User: How can a small protein cover a patch of oily and aromatic side chains while accommodating the charges around it? The target is an ArsR family transcriptional regulator from Desulfurococcaceae, and the starting design is a 93-residue minibinder.

Target: MKYNPGYWRLTPLYRLILEIVIDHPEGVSESDLIDILKKEHEVDVGKAELYKALMKLELSGYIQVEPVGKEFVIRLSPSFPELFK

Starting binder: PEEYARSLFRRIVESSSPDEVFAAIDEAFLVIIDNFDKLSSATLRALVDEFVAAAYRQKKLPEEVRREVRRIAEKFKRTFMRFLARKVLNQNN

Here is the predicted structure of the unmutated complex.
């Protein structure tokens, strides 16, 4: 029996994050993600709220979060196309 | 939140129902993550270590299910500790 974590709990914020990451196949830094959310979607997200969302998305298999220098870079998970369906 | 998390850890250890154990794991995961900004780094590390320990103490499920329980707990620890380490580094800047 396989565990399937938190799959049913996509909030509007998580959906926005996924849409942004899809549009940046090269990856998006956490700073750019915050800026895009604020400037293009009028969503102000704090660092803590962002990290909670990123942890849940990574554990659900949607994204990969890589530490690069002083910040995270977010990419789609290689398994994302299989989960999206 | 600490006491609630620890009650979930007890359910993980003591339940013989795979569905109950996985539901408790899912809830423990969310409780720890959602308190990322409300508890000290030391408290969060202790909860994560206790979660992993609970996964290894579970002896009532079939072996293949118990392997999955341990795998999930270890994956959670790896992800969470990466973000926790980043949080600590950001507080020092």
């Amino acid at each position: 029996m396989k565990y399937n974590p938190g799959y049913w709990r996509l909030t509007p914020l998580y959906r926005l994050i996924l849409e942004i990451v899809i549009d940046h196949p090269e990856g998006v830094s956490e700073s750019d993600l915050i800026d895009i959310l604020k400037k293009e979607h009028e969503v102000d997200v704090g660092k803590a709220e962002l990290y909670k969302a990123l942890m849940k998305l990574e554990l659900s298999g949607y994204i990969q979060v890589e530490p690069v220098g002083k910040e995270f870079v977010i990419r789609l998970s290689p398994s994302f196309p299989e989960l999206f369906k | 939140p600490e006491e609630y998390a620890r009650s979930l850890f007890r359910r993980i250890v003591e339940s013989s129902s795979p569905d109950e154990v996985f539901a408790a794991i899912d809830e423990a995961f969310l409780v720890i993550i959602d308190n990322f900004d409300k508890l000290s780094s030391a408290t969060l590390r202790a909860l994560v270590d206790e979660f992993v320990a609970a996964a290894y103490r579970q002896k009532k499920l079939p072996e293949e299910v118990r392997r999955e329980v341990r795998r999930i707990a270890e994956k959670f620890k790896r992800t969470f500790m990466r973000f926790l380490a980043r949080k600590v580094l950001n507080q020092n800047n």

Reply: The binder meets the site mainly with its second and fourth helices and a loop. All structures and binding effects described here are computed, not measured in a laboratory.

User: Is the binder variant p.Phe76Ile + p.Phe83Leu harmful or helpful to the complex?

Reply: Very harmful, by prediction. Binder Phe76 rests on target Leu59, and Phe83 sits among target Tyr51, Leu54, Met55, Val65 and Phe72. Smaller side chains may underfill these sites, but the variant cannot be placed reliably.

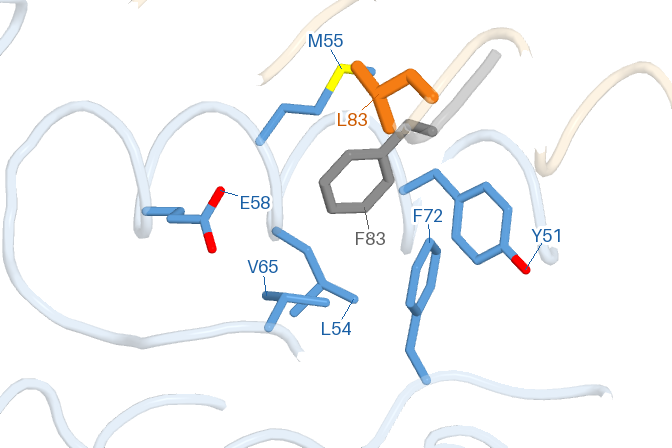
The p.Phe83Leu edit, overlaid on the earlier pose, with the old side chain gray, the new one orange and target residues including Tyr51, Met55 and Phe72 blue. Each close-up shows one of several predicted models, with close polar atoms joined by dashes; the text goes by what most predictions agree on, which may be fewer bonds.

User: What does p.Phe22Leu + p.Ile33Glu do to the strength of the complex?

Reply: It greatly weakens the modelled complex, leaving the pose uncertain. Binder Phe22 ordinarily touches target Met1 and Tyr3, while Ile33 covers target Lys52, Met55 and Lys56. Burying a charge may be costly, though either edit could be responsible.

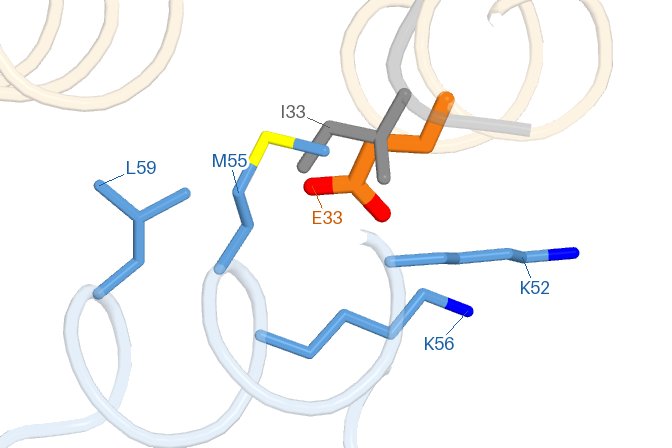
The p.Ile33Glu edit with target Lys52, Met55 and Lys56.

User: Following p.Pro18Ile + p.Asp34Glu, how does binding compare with the best design so far?

Reply: Predicted binding is comparable, so the starting design stays. Binder residue 18 still touches target Met1, and the longer acid keeps both the salt bridge to target Lys56 and the backbone hydrogen bond to Lys52.

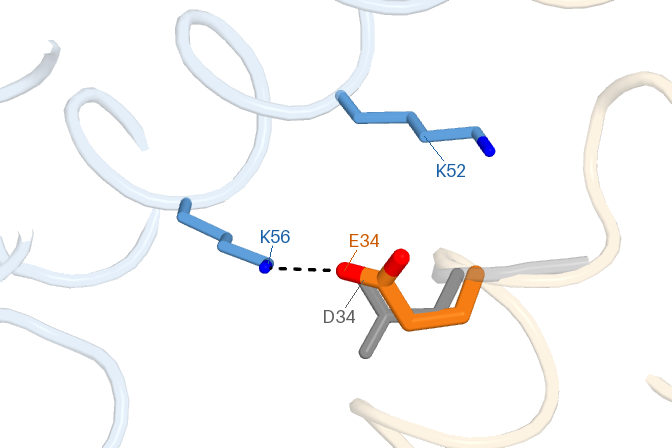
The p.Asp34Glu edit with target Lys52 and Lys56.

User: Should I expect p.Phe29Met to boost binding?

Reply: Yes, a boost is predicted, and the edit is carried forward. Phenylalanine only grazes target Tyr3 and Leu59, whereas methionine settles against target Trp8. Its flexibility probably improves the fit, although binder Ile25 and Glu68 lose contact with target Tyr3 and Lys2, respectively.

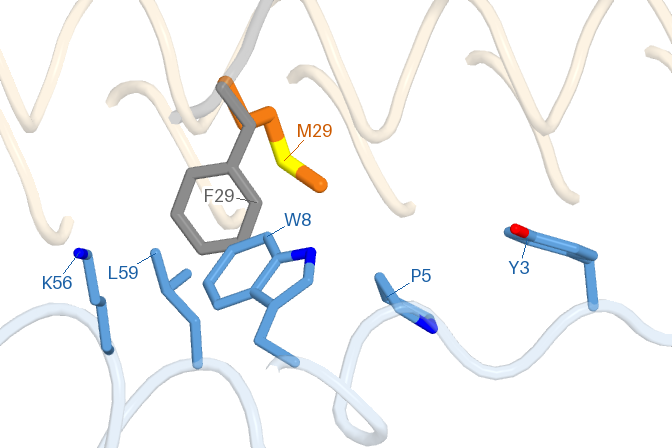
The p.Phe29Met edit with target Tyr3, Trp8 and Leu59.

User: Is p.Ile33Met + p.Phe83Val an improvement or a regression?

Reply: A large predicted regression. Both original side chains lie against target Met55, so reshaping them together may spoil the fit around it. No dependable pose emerges to confirm that.

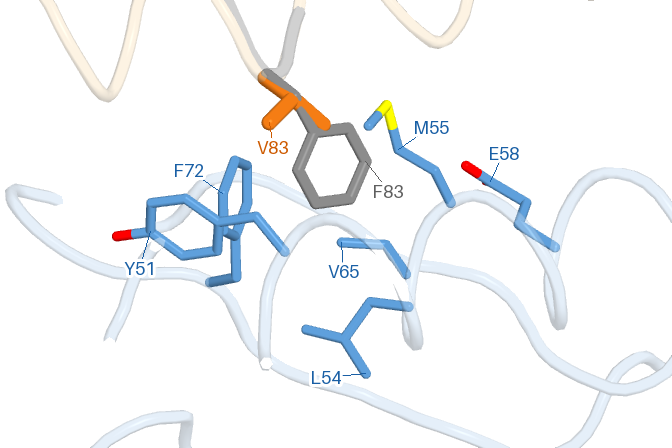
The p.Phe83Val edit with target Tyr51, Met55 and Phe72.

User: Consider p.Ile33Met + p.Asp37Asn. Does it raise, lower or preserve binding?

Reply: It sharply lowers computed binding. Methionine keeps isoleucine's partners, but neutral Asn37 loses the salt bridge to target Lys52 and most contact with Ala48. Binder Asp34 also switches its bridge from target Lys56 to Lys52. Disturbed charge pairing may contribute, though neither edit is isolated.

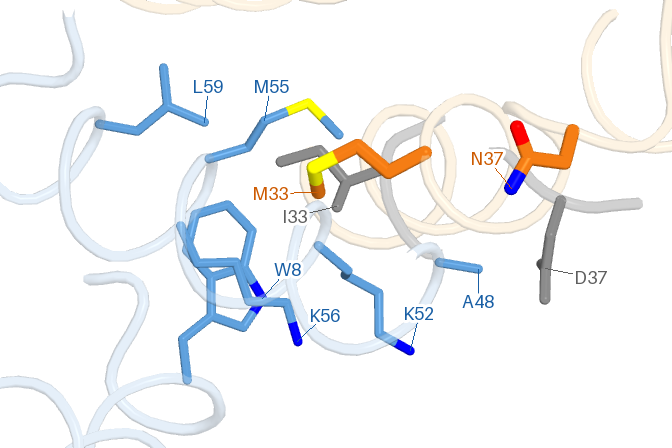
The p.Ile33Met + p.Asp37Asn edits with target Ala48, Lys52 and Met55.

User: Is p.Ala23Trp + p.Phe83Val harmful or helpful?

Reply: Very harmful in the predictions. Binder residue 23 makes no lasting target contact either way. Valine loses the ring's contacts with target Leu54 and Val65, suggesting too short a reach, and binder Thr79 loses its hydrogen bond to target Glu58.

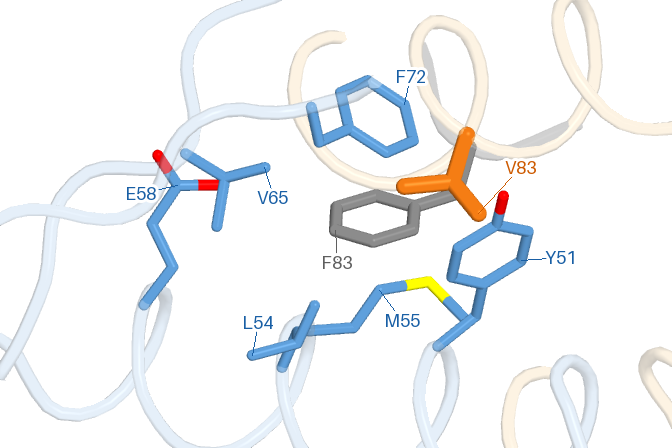
The p.Phe83Val edit with target Leu54, Glu58 and Val65.

User: What does p.Lys75Arg do to the complex's strength?

Reply: Nothing notable is predicted, and it is not kept. Arginine retains contact with target Leu59 and adds a hydrogen bond to the backbone of target Glu58, without evident benefit.

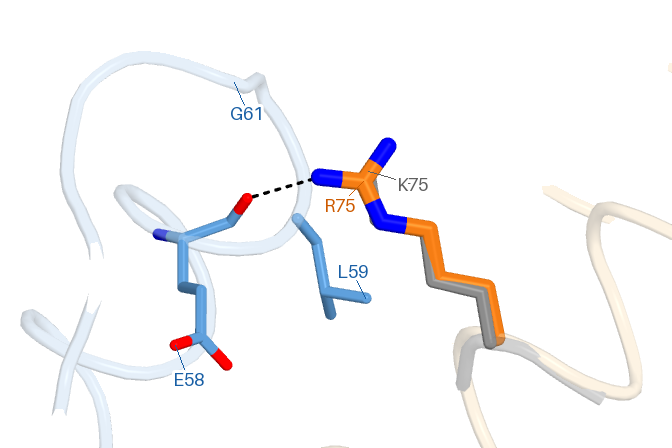
The p.Lys75Arg edit with target Glu58 and Leu59.

User: Following p.Phe80Ile, how does the binder compare?

Reply: It is expected to bind worse than the best design so far. Phenylalanine lies against target Met55, which the smaller isoleucine scarcely reaches. Binder Phe36 also loses target Tyr51 and Lys52, and new contacts with target Lys2 and Tyr3 apparently cannot compensate.

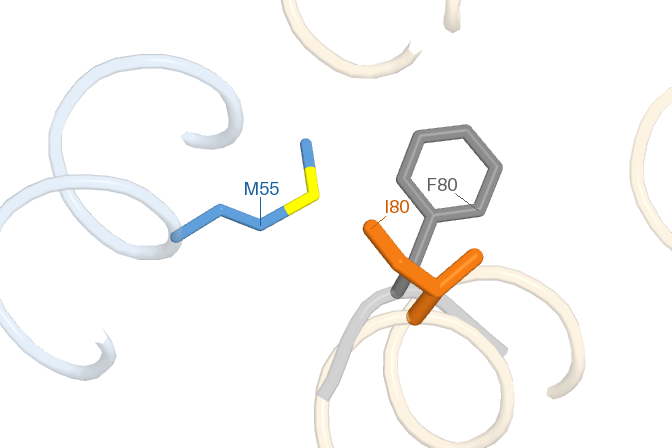
The p.Phe80Ile edit with target Met55.

User: Should I expect a boost from p.Asp34Leu + p.Thr79Gly?

Reply: No, expect a steep decline, with no trustworthy pose. Leucine cannot keep the salt bridge to target Lys56. Glycine lacks the side chain that touches target Met55 and Leu59 and hydrogen-bonds to Glu58, and may also destabilize the binder's helix.

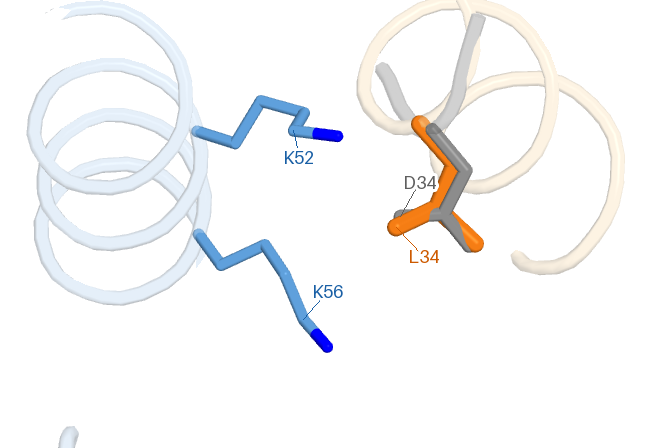
The p.Asp34Leu edit with target Lys52 and Lys56.

User: Is p.Phe83Val + p.Arg86Trp an improvement or a regression?

Reply: A severe computed regression. Binder Arg86 lies along target Tyr51, Lys70, Glu71 and Phe72, hydrogen-bonding to the Lys70 backbone. Rigid tryptophan may fit poorly there while valine underfills the neighbouring site, but the new arrangement is unresolved.

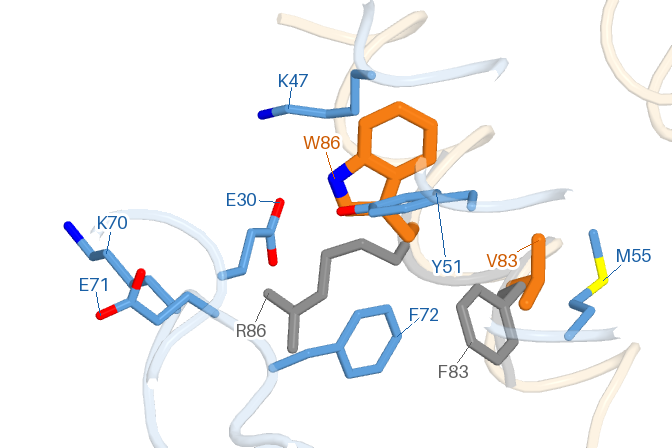
The p.Phe83Val + p.Arg86Trp edits, overlaid on the earlier pose, with target Tyr51, Lys70 and Phe72.

User: Consider p.Phe83Met + p.Asn90Gln. Does it raise, lower or preserve binding?

Reply: It greatly lowers predicted binding. Methionine keeps the ring's partners, and glutamine turns a glancing contact with target Tyr51 into a hydrogen bond, so the contacts do not explain the drop.

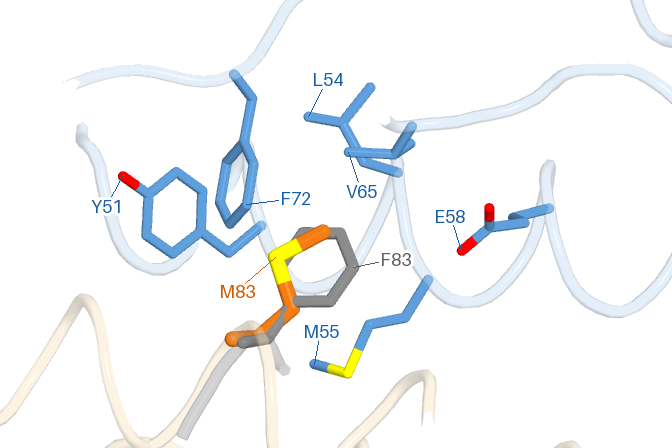
The p.Phe83Met edit with target Tyr51, Met55 and Phe72.

User: Is p.Phe36Leu + p.Lys87Tyr harmful or helpful?

Reply: Helpful, by prediction, and both edits are carried forward. Tyrosine lies against target Ala48 and Tyr51, whereas lysine has no stable partner. Leucine loosens phenylalanine's contacts with target Tyr51, Lys52 and Met55, and binder Lys75 leaves target Leu59. The new ring may outweigh those losses, but neither edit is tested alone.

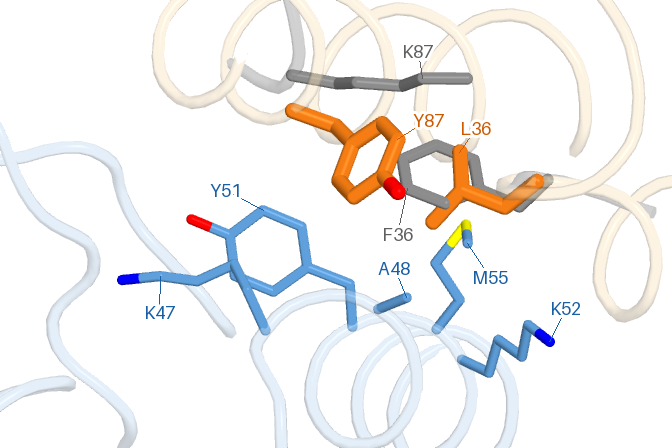
The p.Phe36Leu + p.Lys87Tyr edits with target Ala48, Tyr51 and Lys52.

User: What does p.Ile72Val + p.Tyr87Phe do to the complex's strength?

Reply: Modelled strength hardly changes, and neither edit is kept. Valine still touches target Tyr3, and phenylalanine still covers target Ala48 and Tyr51, suggesting that the binder tyrosine's hydroxyl is dispensable.

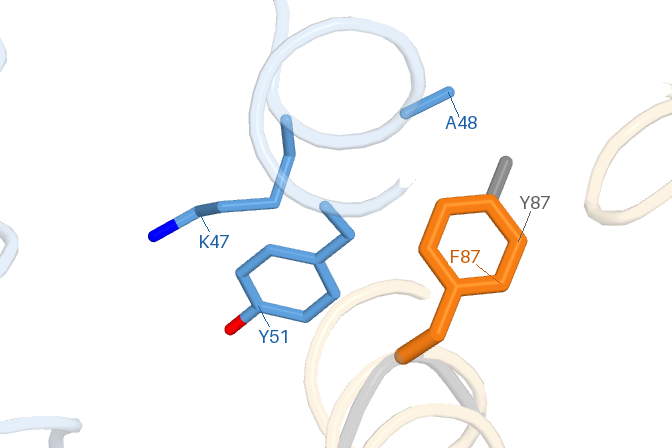
The p.Tyr87Phe edit with target Ala48 and Tyr51.

User: Following p.Asp26Asn + p.Phe83Met, how does the binder compare?

Reply: It is predicted to bind far worse. Binder residue 26 trades its hydrogen bond to target Tyr3 for contacts with Pro5, Gly6 and Trp8, and binder Thr79 loses its bond to target Glu58. Methionine again keeps the same neighbours, hinting that the ring's shape matters.

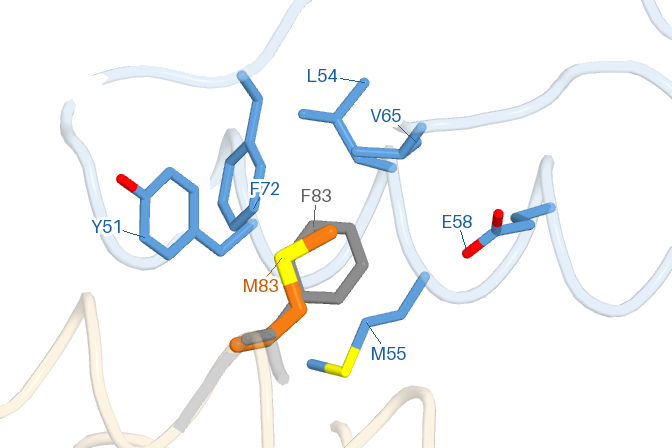
The p.Phe83Met edit with target Tyr51, Glu58 and Phe72.

User: Should I expect p.Ile33Asp to boost binding?

Reply: No, expect a large decline. Aspartate still touches target Lys52 and Met55 and gains a salt bridge to Lys56, while binder Thr79 loses its bond to target Glu58. The bridge probably cannot repay stripping water from a charge at this oily spot.

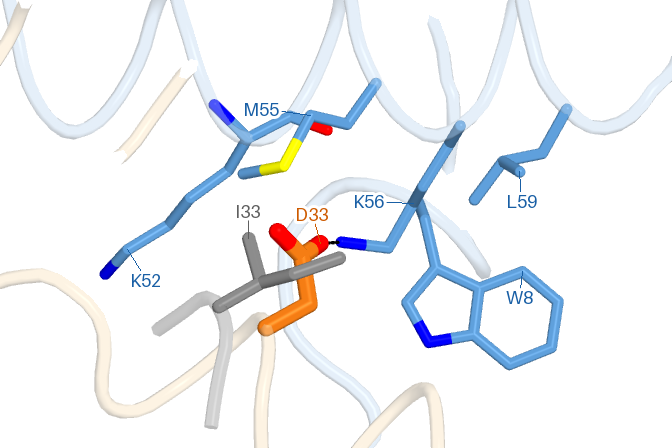
The p.Ile33Asp edit with target Lys52, Met55 and Lys56.

User: Is p.Glu64Asp an improvement or a regression?

Reply: Neither; predicted binding is on par, and the edit is set aside. Neither acid makes sustained contact with the target.

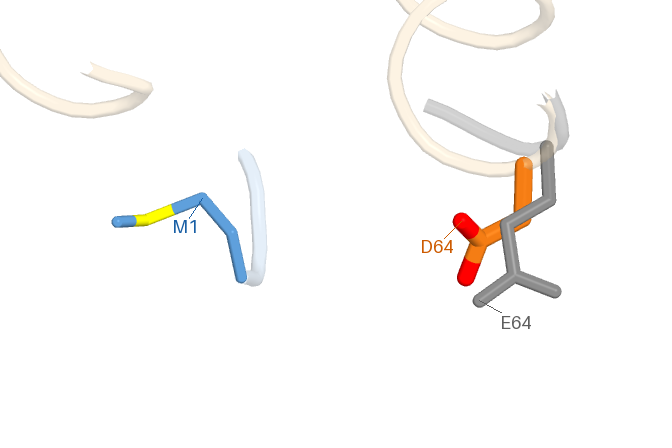
The p.Glu64Asp edit with target Met1.

User: Consider p.Ile33Trp + p.Glu68Asp. Does it raise, lower or preserve binding?

Reply: It drastically lowers computed binding and leaves the pose in doubt. Binder Glu68 merely brushes target Tyr3, while Ile33 nestles against target Lys52, Met55 and Lys56. Tryptophan may be too bulky there, though the two effects are not separated.

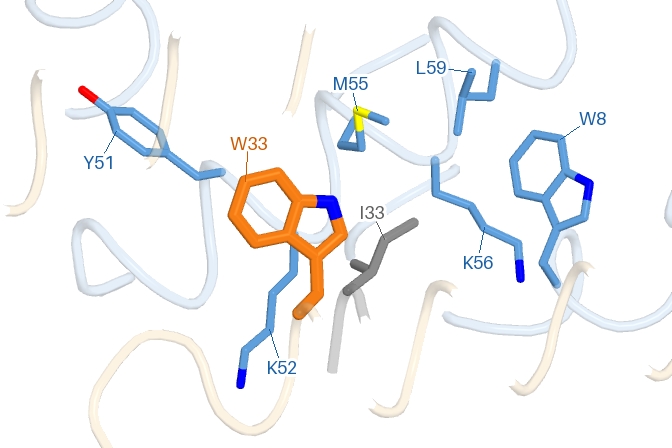
The p.Ile33Trp edit with target Lys52, Met55 and Lys56.

User: Which design is best overall?

Reply: The one carrying p.Phe29Met + p.Phe36Leu + p.Lys87Tyr, which has a confidently modelled interface and is predicted to bind far better than the start.

Final binder: PEEYARSLFRRIVESSSPDEVFAAIDEAMLVIIDNLDKLSSATLRALVDEFVAAAYRQKKLPEEVRREVRRIAEKFKRTFMRFLARYVLNQNN

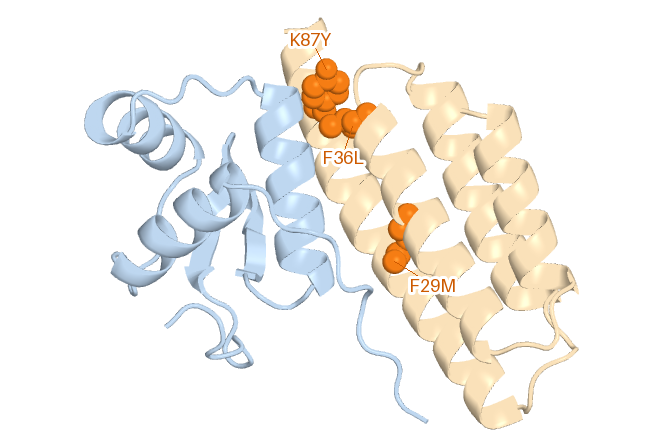
The final complex, with the target pale blue, the binder pale orange and side chains that differ from the start as orange spheres.

User: What does this target want from a binder?

Reply: The predictions favor a hydrophobic core around target Met55, formed by the binder's branched Ile33 and aromatic Phe80 and Phe83. Every variant replacing Phe83 fares far worse, although each carries a second edit. They also favor flexible Met29 against target Trp8 and, alongside binder Leu36, a ring at 87 against target Ala48 and Tyr51.

Around that core, the favored design pairs binder acids at 34 and 37 with target Lys56 and Lys52. Binder Thr79 and Arg82 engage target Glu58, binder Arg86 bonds to the target's loop backbone, and binder Asp26 bonds to target Tyr3, though their separate contributions are untested. The predictions argue against charge or extra bulk at binder position 33, losing the rings at 80 and 83, and removing the acids that face the target's lysines.